The target was a NADAR domain-containing protein from Agaricomycetidae: MGLIISTITGCLSVDGDHAFTSGRSSRMVRHQHAKRTHKQRSGRILFYEKGKPYYEFTNFSPHDVVYHGKRYPTSEHLFQAFKFIDAHPHIAERIRTCSEKPMVAFDEAHMYQGLVRADWSHVHIDKMETALRLKFTQHADLKRLLLGTRSAELVEDSPRDWFWGIGADGTGRNELGKALMRLRDEFRRNASNKSPHLKAARRARTSPRMAMQGFQA

The starting design was a 68-residue minibinder: MLTEKQELLIALDGFSRKLAEREGEPAYFDFLDYAPNEEEAKEILRRVFNSFSPEVQKEFIEYLKELE

Predicted structure:
Amino acid sequence: MGLIISTITGCLSVDGDHAFTSGRSSRMVRHQHAKRTHKQRSGRILFYEKGKPYYEFTNFSPHDVVYHGKRYPTSEHLFQAFKFIDAHPHIAERIRTCSEKPMVAFDEAHMYQGLVRADWSHVHIDKMETALRLKFTQHADLKRLLLGTRSAELVEDSPRDWFWGIGADGTGRNELGKALMRLRDEFRRNASNKSPHLKAARRARTSPRMAMQGFQA
Amino acid sequence: MLTEKQELLIALDGFSRKLAEREGEPAYFDFLDYAPNEEEAKEILRRVFNSFSPEVQKEFIEYLKELE
Repeated sequence: MGLIISTITGCLSVDGDHAFTSGRSSRMVRHQHAKRTHKQRSGRILFYEKGKPYYEFTNFSPHDVVYHGKRYPTSEHLFQAFKFIDAHPHIAERIRTCSEKPMVAFDEAHMYQGLVRADWSHVHIDKMETALRLKFTQHADLKRLLLGTRSAELVEDSPRDWFWGIGADGTGRNELGKALMRLRDEFRRNASNKSPHLKAARRARTSPRMAMQGFQA
Repeated sequence: MLTEKQELLIALDGFSRKLAEREGEPAYFDFLDYAPNEEEAKEILRRVFNSFSPEVQKEFIEYLKELE
């Protein structure tokens, strides 16, 4: 208990003790927000802030997702539940039902951090794509919003996230924006495949008899 | 199974999420996902903590004391 705090202060204070550096850190965060806003008009759409356009592209927007017959209050709930759903389904269920607030679902998941699936770092992009696909297919207005971005580059402008977003210095991977752009392309391909000619060919491959039986339920 | 730096990163992630909510910012980061090892955990700890103002850094230290 005291050892953990002492280790923490030692680790953090080794590189961050300079008052000059600390002052710059605060100003850097604010200045970088202003710079990123200027870039939005060059075929990029920056999204991040609640109350601004395209907040809906974040995992925290209040858009529920149904997965395997169960409602998740946000895509964040489902994303965190994927860490446990196969090996520890009771933990995934706690995450799904603990609160409507995605922060509470996050905190719940991290209480069980030692039980996160061992391959999480290899699958988390795929799981994010799954959660996003469900969200944007189950909310028609969101699918329309995403398609309406046409060919713009979608960029998560998070000052604190260098993996899903671009981080404070703009050098992040933007994996959330990339996932959204891949989903946008997927939706366009599906609209292209809706041509009557292509639909007929696909239904013929799955058997005309089975297709007729399918909607008789 | 978690190291001390990974446990600290979980605490920092939780604090950063609460801070973002208080300031009206979305919080779509999951720092532990980016830190499968001690070296990456240390780097993320440094980047995030140093991005805080001195006042917020002090708040995080108090937050850690309350968890104990």

Every structure and binding effect described here was predicted by computation, not measured.

Step 1 applied Lys18Asn+Arg47Trp to the starting design, the first template. Binder Lys18 in helix 1 had no consistent target contact, while Arg47 in helix 2 lay against target Trp162. The pair was predicted to reduce affinity and was dropped. The variant could not be placed reliably on the target, leaving the cause open.

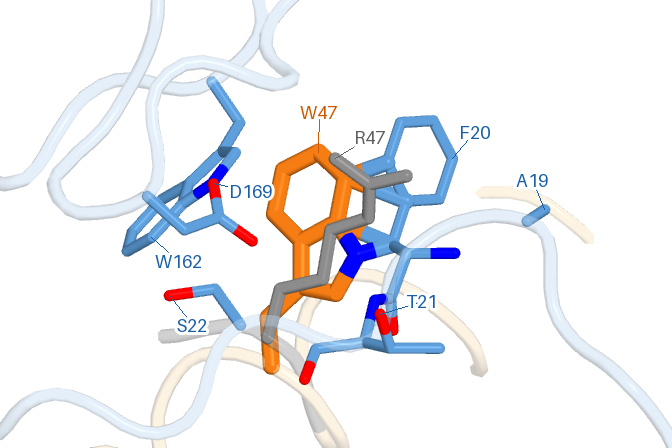
Arg47Trp near target Phe20, Trp162 and Asp169, with the old side chain gray, the new one orange and target residues blue. Dashes in these pictures mark polar contacts in a single prediction; a bond that most other predictions lack is treated as absent in the text.

Step 2 was Phe31Tyr, in the binder loop following helix 1, where phenylalanine grazed target Arg160. The mutation improved predicted affinity and entered the template. Tyr31 hydrogen-bonded to the Arg160 backbone, suggesting that the added hydroxyl gave a loosely engaged ring a specific anchor.

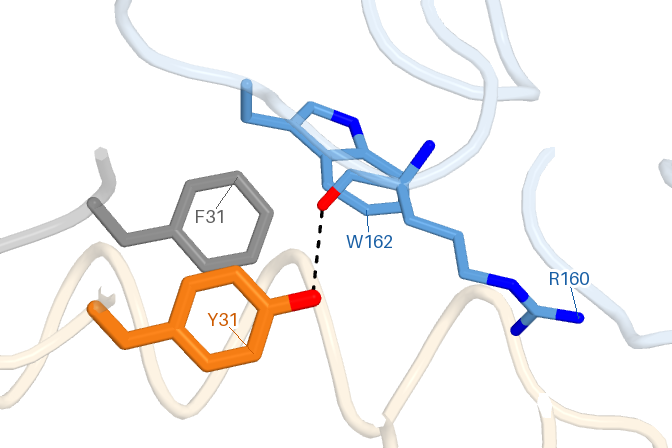
Phe31Tyr beside target Arg160 and Trp162.

Step 3 combined Ala20Leu+Leu45Arg. Binder Ala20 in helix 1 touched target Arg160, and Leu45 in helix 2 touched target Cys11. The variant was expected to bind far more weakly than the template and was discarded. No dependable complex emerged. Crowding at position 20 or a charge in the nonpolar contact at 45 could have been responsible.

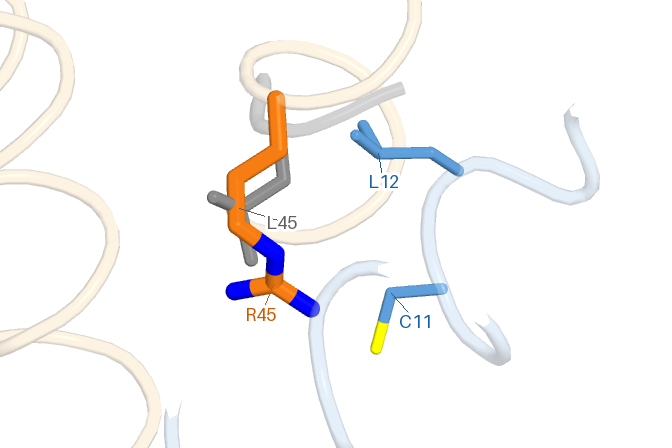
Leu45Arg beside target Cys11 and Leu12.

Step 4 made Arg46Lys+Arg47Lys in helix 2. Binder Arg46 contacted target Leu12, while Arg47 rested on target Trp162 and hydrogen-bonded to the backbone of target Thr171. The modelled binding verdict was favorable, and both lysines were carried forward. Lys46 met target Asp15, and Lys47 kept Trp162 without the hydrogen bond. Slimmer positive side chains may have fitted better, though neither mutation was tested alone.

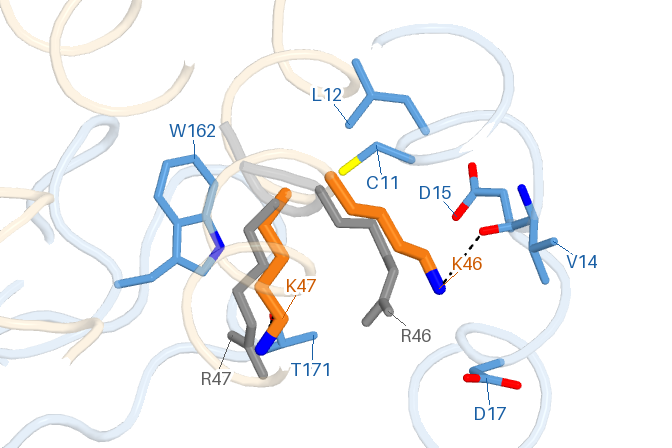
Arg46Lys+Arg47Lys with target Leu12, Asp15, Trp162 and Thr171.

Step 5 introduced Ile44Leu+Leu45Ile in helix 2, where Ile44 only brushed target Trp162 and Leu45 met target Cys11. The computed verdict was beneficial, making this the new template. Leu44 settled against Trp162, and Ile45 retained Cys11. Moving the side-chain branch probably improved the fit to the indole ring, but the gain belonged to the pair.

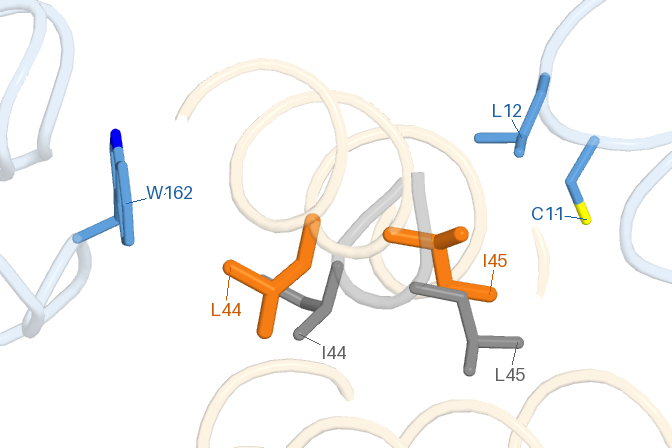
Ile44Leu+Leu45Ile with target Cys11, Leu12 and Trp162.

Step 6 placed Asp30Leu+Tyr34Glu in the binder loop. Asp30 had a salt bridge to target Lys83, a hydrogen bond to target His110 and contact with target Phe106. Tyr34 hydrogen-bonded to target Asp161 and nestled against target Phe163 and Trp164. Much weaker binding was computed, and the template stayed.

The binder shifted, with Leu30 meeting target Arg160 and Glu34 hydrogen-bonding to target Trp120 and His124. Binder Glu25 also lost its salt bridge to Arg160. The new bonds apparently could not repay the loss of charge pairing and the placement of a carboxylate among aromatic rings.

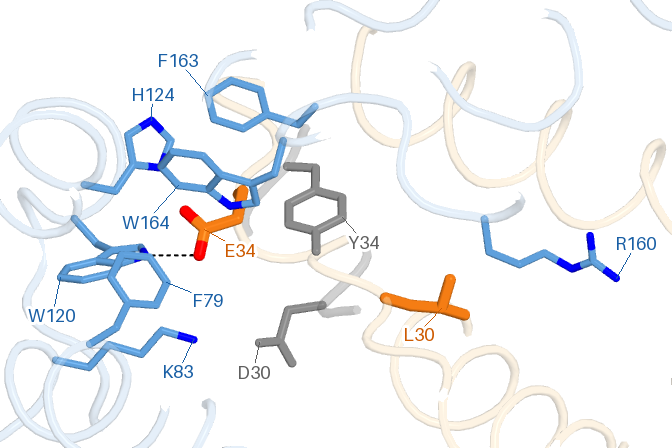
Asp30Leu+Tyr34Glu with target Lys83, Trp120, His124, Arg160, Phe163 and Trp164.

Step 7 tried Glu7Phe+Ala20Arg in helix 1, where the original residues touched target Ile4 and Arg160, respectively. The pair was predicted to reduce affinity sharply and was set aside. Phe7 kept Ile4, but Arg20 reached target Met103 and formed a salt bridge with target Asp107 as the binder moved. Binder Tyr28 lost its hydrogen bond to the Met103 backbone. The long arginine may have displaced the binder, although its effect was not isolated.

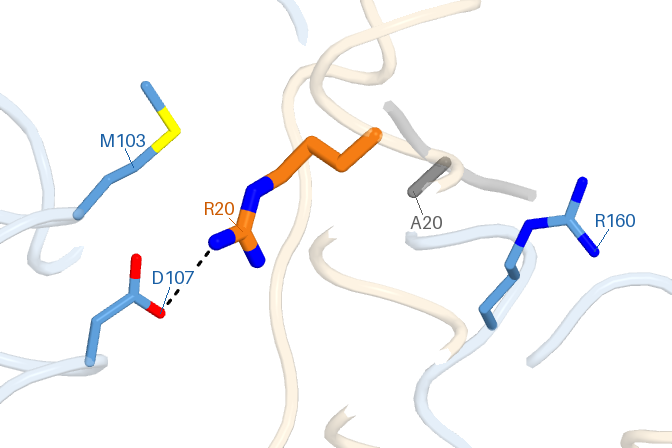
Ala20Arg with target Met103, Asp107 and Arg160.

Step 8 paired Tyr34Met+Lys65Val. Tyr34 in the binder loop engaged target Asp161, Phe163 and Trp164, while Lys65 in helix 3 skimmed target Ile5. The mutations weakened predicted affinity and were not kept. Val65 remained marginal, whereas Met34 lacked the Asp161 hydrogen bond and the Trp164 contact, making the missing phenol ring a plausible cause. The binder's C-terminal end also lost contacts with target Met1 and Ile8.

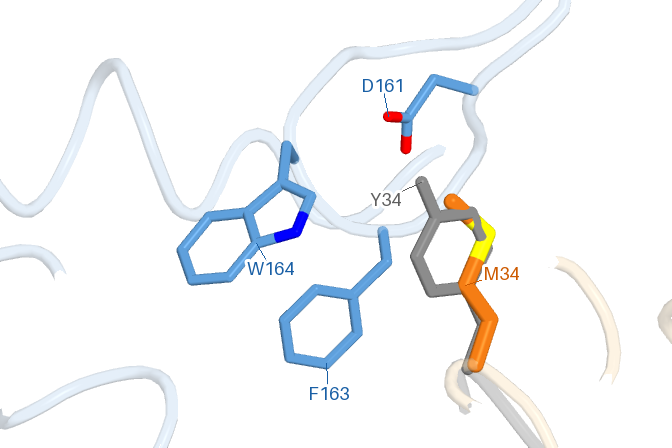
Tyr34Met with target Asp161, Phe163 and Trp164.

Step 9 was Phe29Val, at a binder loop position lying against target Arg160 and Asp161. The variant was expected to bind more weakly than the template, so phenylalanine stayed. Valine reached both residues but presumably covered less of them than the broad ring had. Binder Leu64 and Leu67 also lost touch with target Ile8 and Met1, respectively.

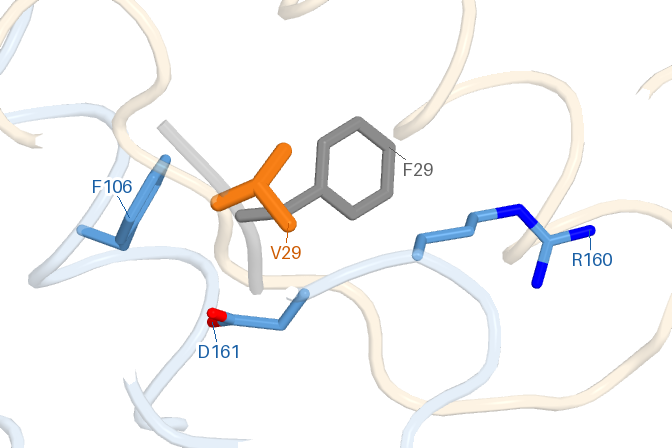
Phe29Val with target Phe106, Arg160 and Asp161.

Step 10 tested Ser16Asp+Asn50Gln. Binder Ser16 in helix 1 scarcely reached target Arg160, and Asn50 in helix 2 had no regular target partner. The predicted binding verdict was strongly unfavorable, and the pair was dropped. No trustworthy arrangement was obtained, and the sparse original contacts did not explain so large a loss.

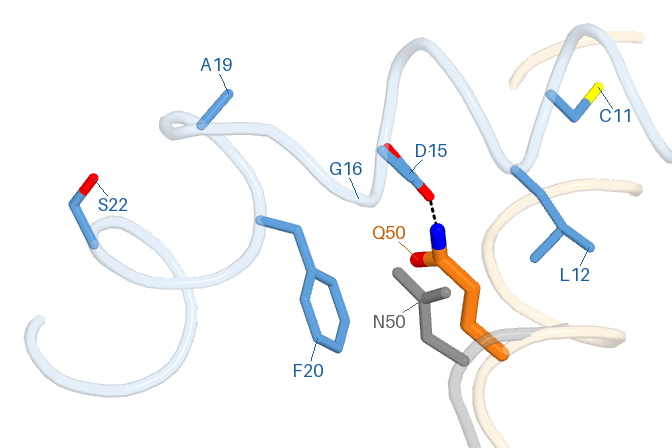
Asn50Gln near target Leu12, Asp15, Ala19 and Phe20.

Step 11 made Leu44Val in helix 2, where leucine leaned on target Trp162. The mutation was computed to be detrimental, and leucine was retained. Val44 made no lasting target contact, and the same Leu64 and Leu67 contacts disappeared. Valine was probably too short to reach a ring that isoleucine had only brushed.

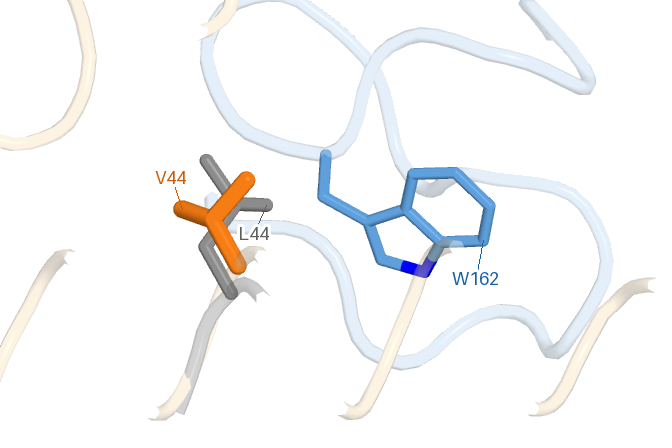
Leu44Val beside target Trp162.

Step 12 combined Leu8Ser+Lys47Trp. Binder Leu8 in helix 1 sat among target Ile4, Thr7 and Ile8, and Lys47 in helix 2 lay on target Trp162. Weaker binding was computed, leaving the template unchanged. Trp47 kept Trp162 and hydrogen-bonded to target Thr171, but Ser8 hardly reached its neighbors, and packing around Ile8 rearranged. Losing leucine's nonpolar bulk may have outweighed the new bond.

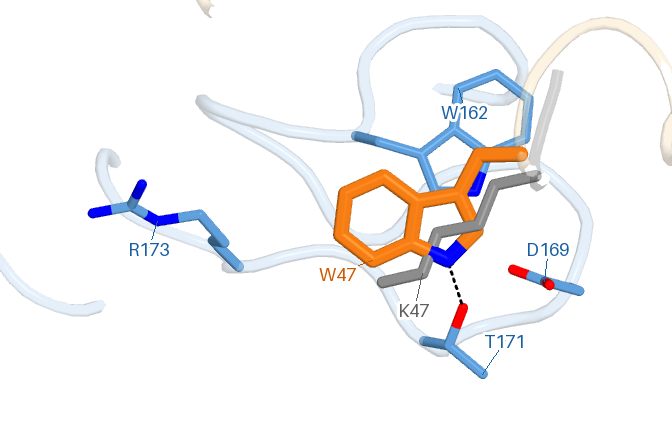
Lys47Trp with target Trp162, Asp169, Thr171 and Arg173.

Step 13 was Ala20Gly in helix 1, removing the methyl group that touched target Arg160. It was predicted to roughly preserve affinity and was not adopted. Gly20 made only faint contact, suggesting that the methyl contributed little. The Leu64 and Leu67 contacts vanished here too, so their loss alone was unlikely to explain earlier declines.

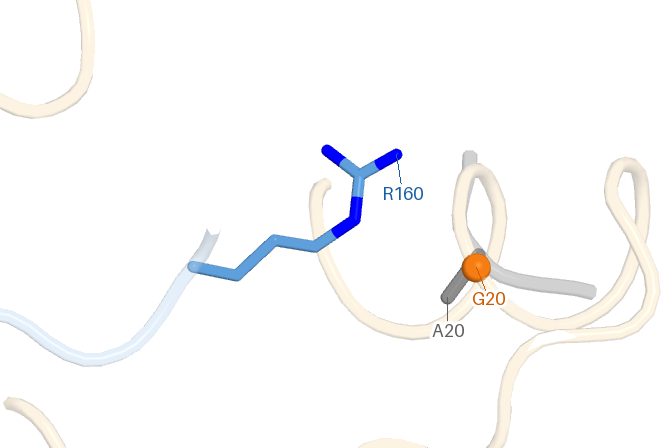
Ala20Gly beside target Arg160.

Step 14 introduced Glu25Trp in the binder loop, where glutamate formed a salt bridge with target Arg160. The mutation left predicted affinity about as it was, and the template stood. Trp25 lay against target Tyr48 and Glu49 instead. That packing perhaps offset losing the salt bridge and the contact between binder Leu44 and target Trp162.

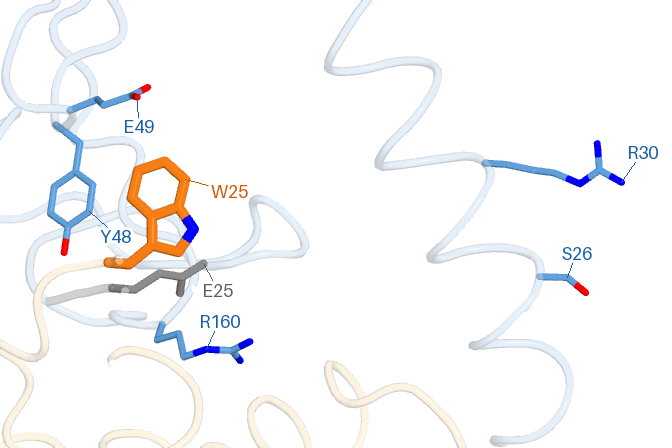
Glu25Trp with target Tyr48, Glu49 and Arg160.

Step 15 tried Phe29Asp+Phe49Tyr. Phe29 in the binder loop covered target Arg160 and Asp161, and Phe49 in helix 2 touched target Leu12. The variant was expected to bind much more weakly and was discarded. Tyr49 kept Leu12, but Asp29 left its partners and hydrogen-bonded to target Trp164. Binder Tyr28 lost target Phe60, Pro102 and its Met103 backbone bond. A negative charge near Asp161 may have reorganized the loop.

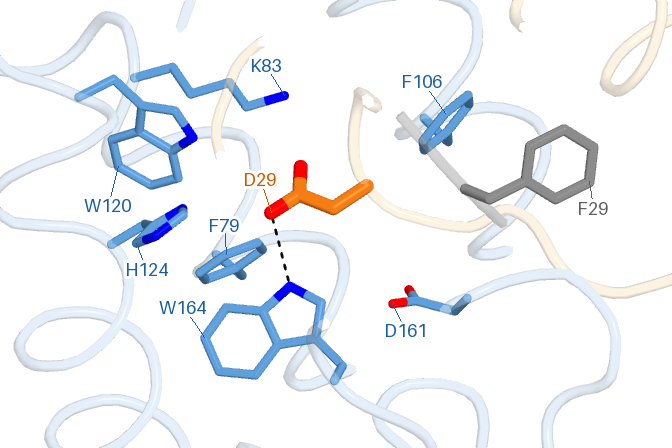
Phe29Asp with target Lys83, Phe106, Asp161 and Trp164.

Step 16 paired Lys5Tyr+Gln57Leu. Binder Lys5 in helix 1 touched target Cys11, while Gln57 in helix 3 had no persistent target contact. The modelled binding verdict was essentially neutral, and neither mutation was kept. Tyr5 lost Cys11 and Leu57 just grazed target Leu12, consistent with both positions being peripheral.

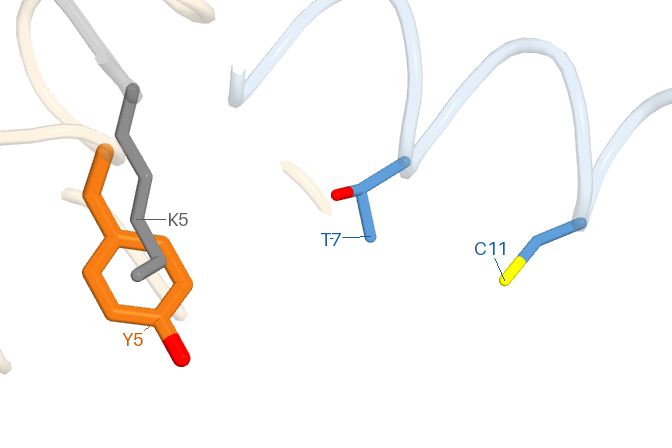
Lys5Tyr with target Thr7 and Cys11.

The best design was the template from step 5, carrying Phe31Tyr+Ile44Leu+Leu45Ile+Arg46Lys+Arg47Lys. It was predicted to bind far better than the start, with a confidently modelled interface.

Its sequence was: MLTEKQELLIALDGFSRKLAEREGEPAYFDYLDYAPNEEEAKELIKKVFNSFSPEVQKEFIEYLKELE

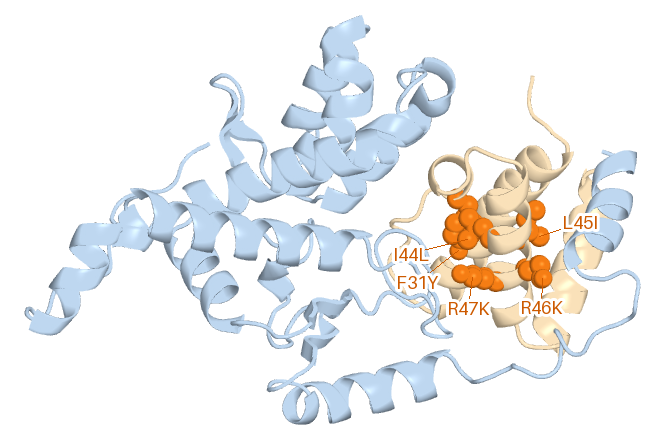
The whole final complex, with the target pale blue, the binder pale orange and side chains differing from the start as orange spheres.

The predictions favored a binder loop rich in aromatic and acidic side chains. Tyr28 lay against target Phe60, Pro102, Met103 and Phe106, while Phe29, Tyr31 and Tyr34 held the target loop from Arg160 to Trp164. All three tyrosines made hydrogen bonds, and Tyr31 was the only gain traced to a single mutation. Binder Asp30 and the untested Asp33 paired with target Lys83.

In the binder helices, the predictions favored leucine at 44 to reach target Trp162, nonpolar residues at 8 and 45 against the target's N-terminal helix, and lysines at 46 and 47, taken as a pair. Position 20 tolerated glycine, and 25 tolerated tryptophan. Valine at 29 or 44 was disfavored. On the less certain evidence of paired mutations, so were bulk at 20, charge at 29, 34 or 45, removal of the acid at 30, and Ser16Asp+Asn50Gln. New polar bonds did not rescue predicted binding when established loop contacts were lost.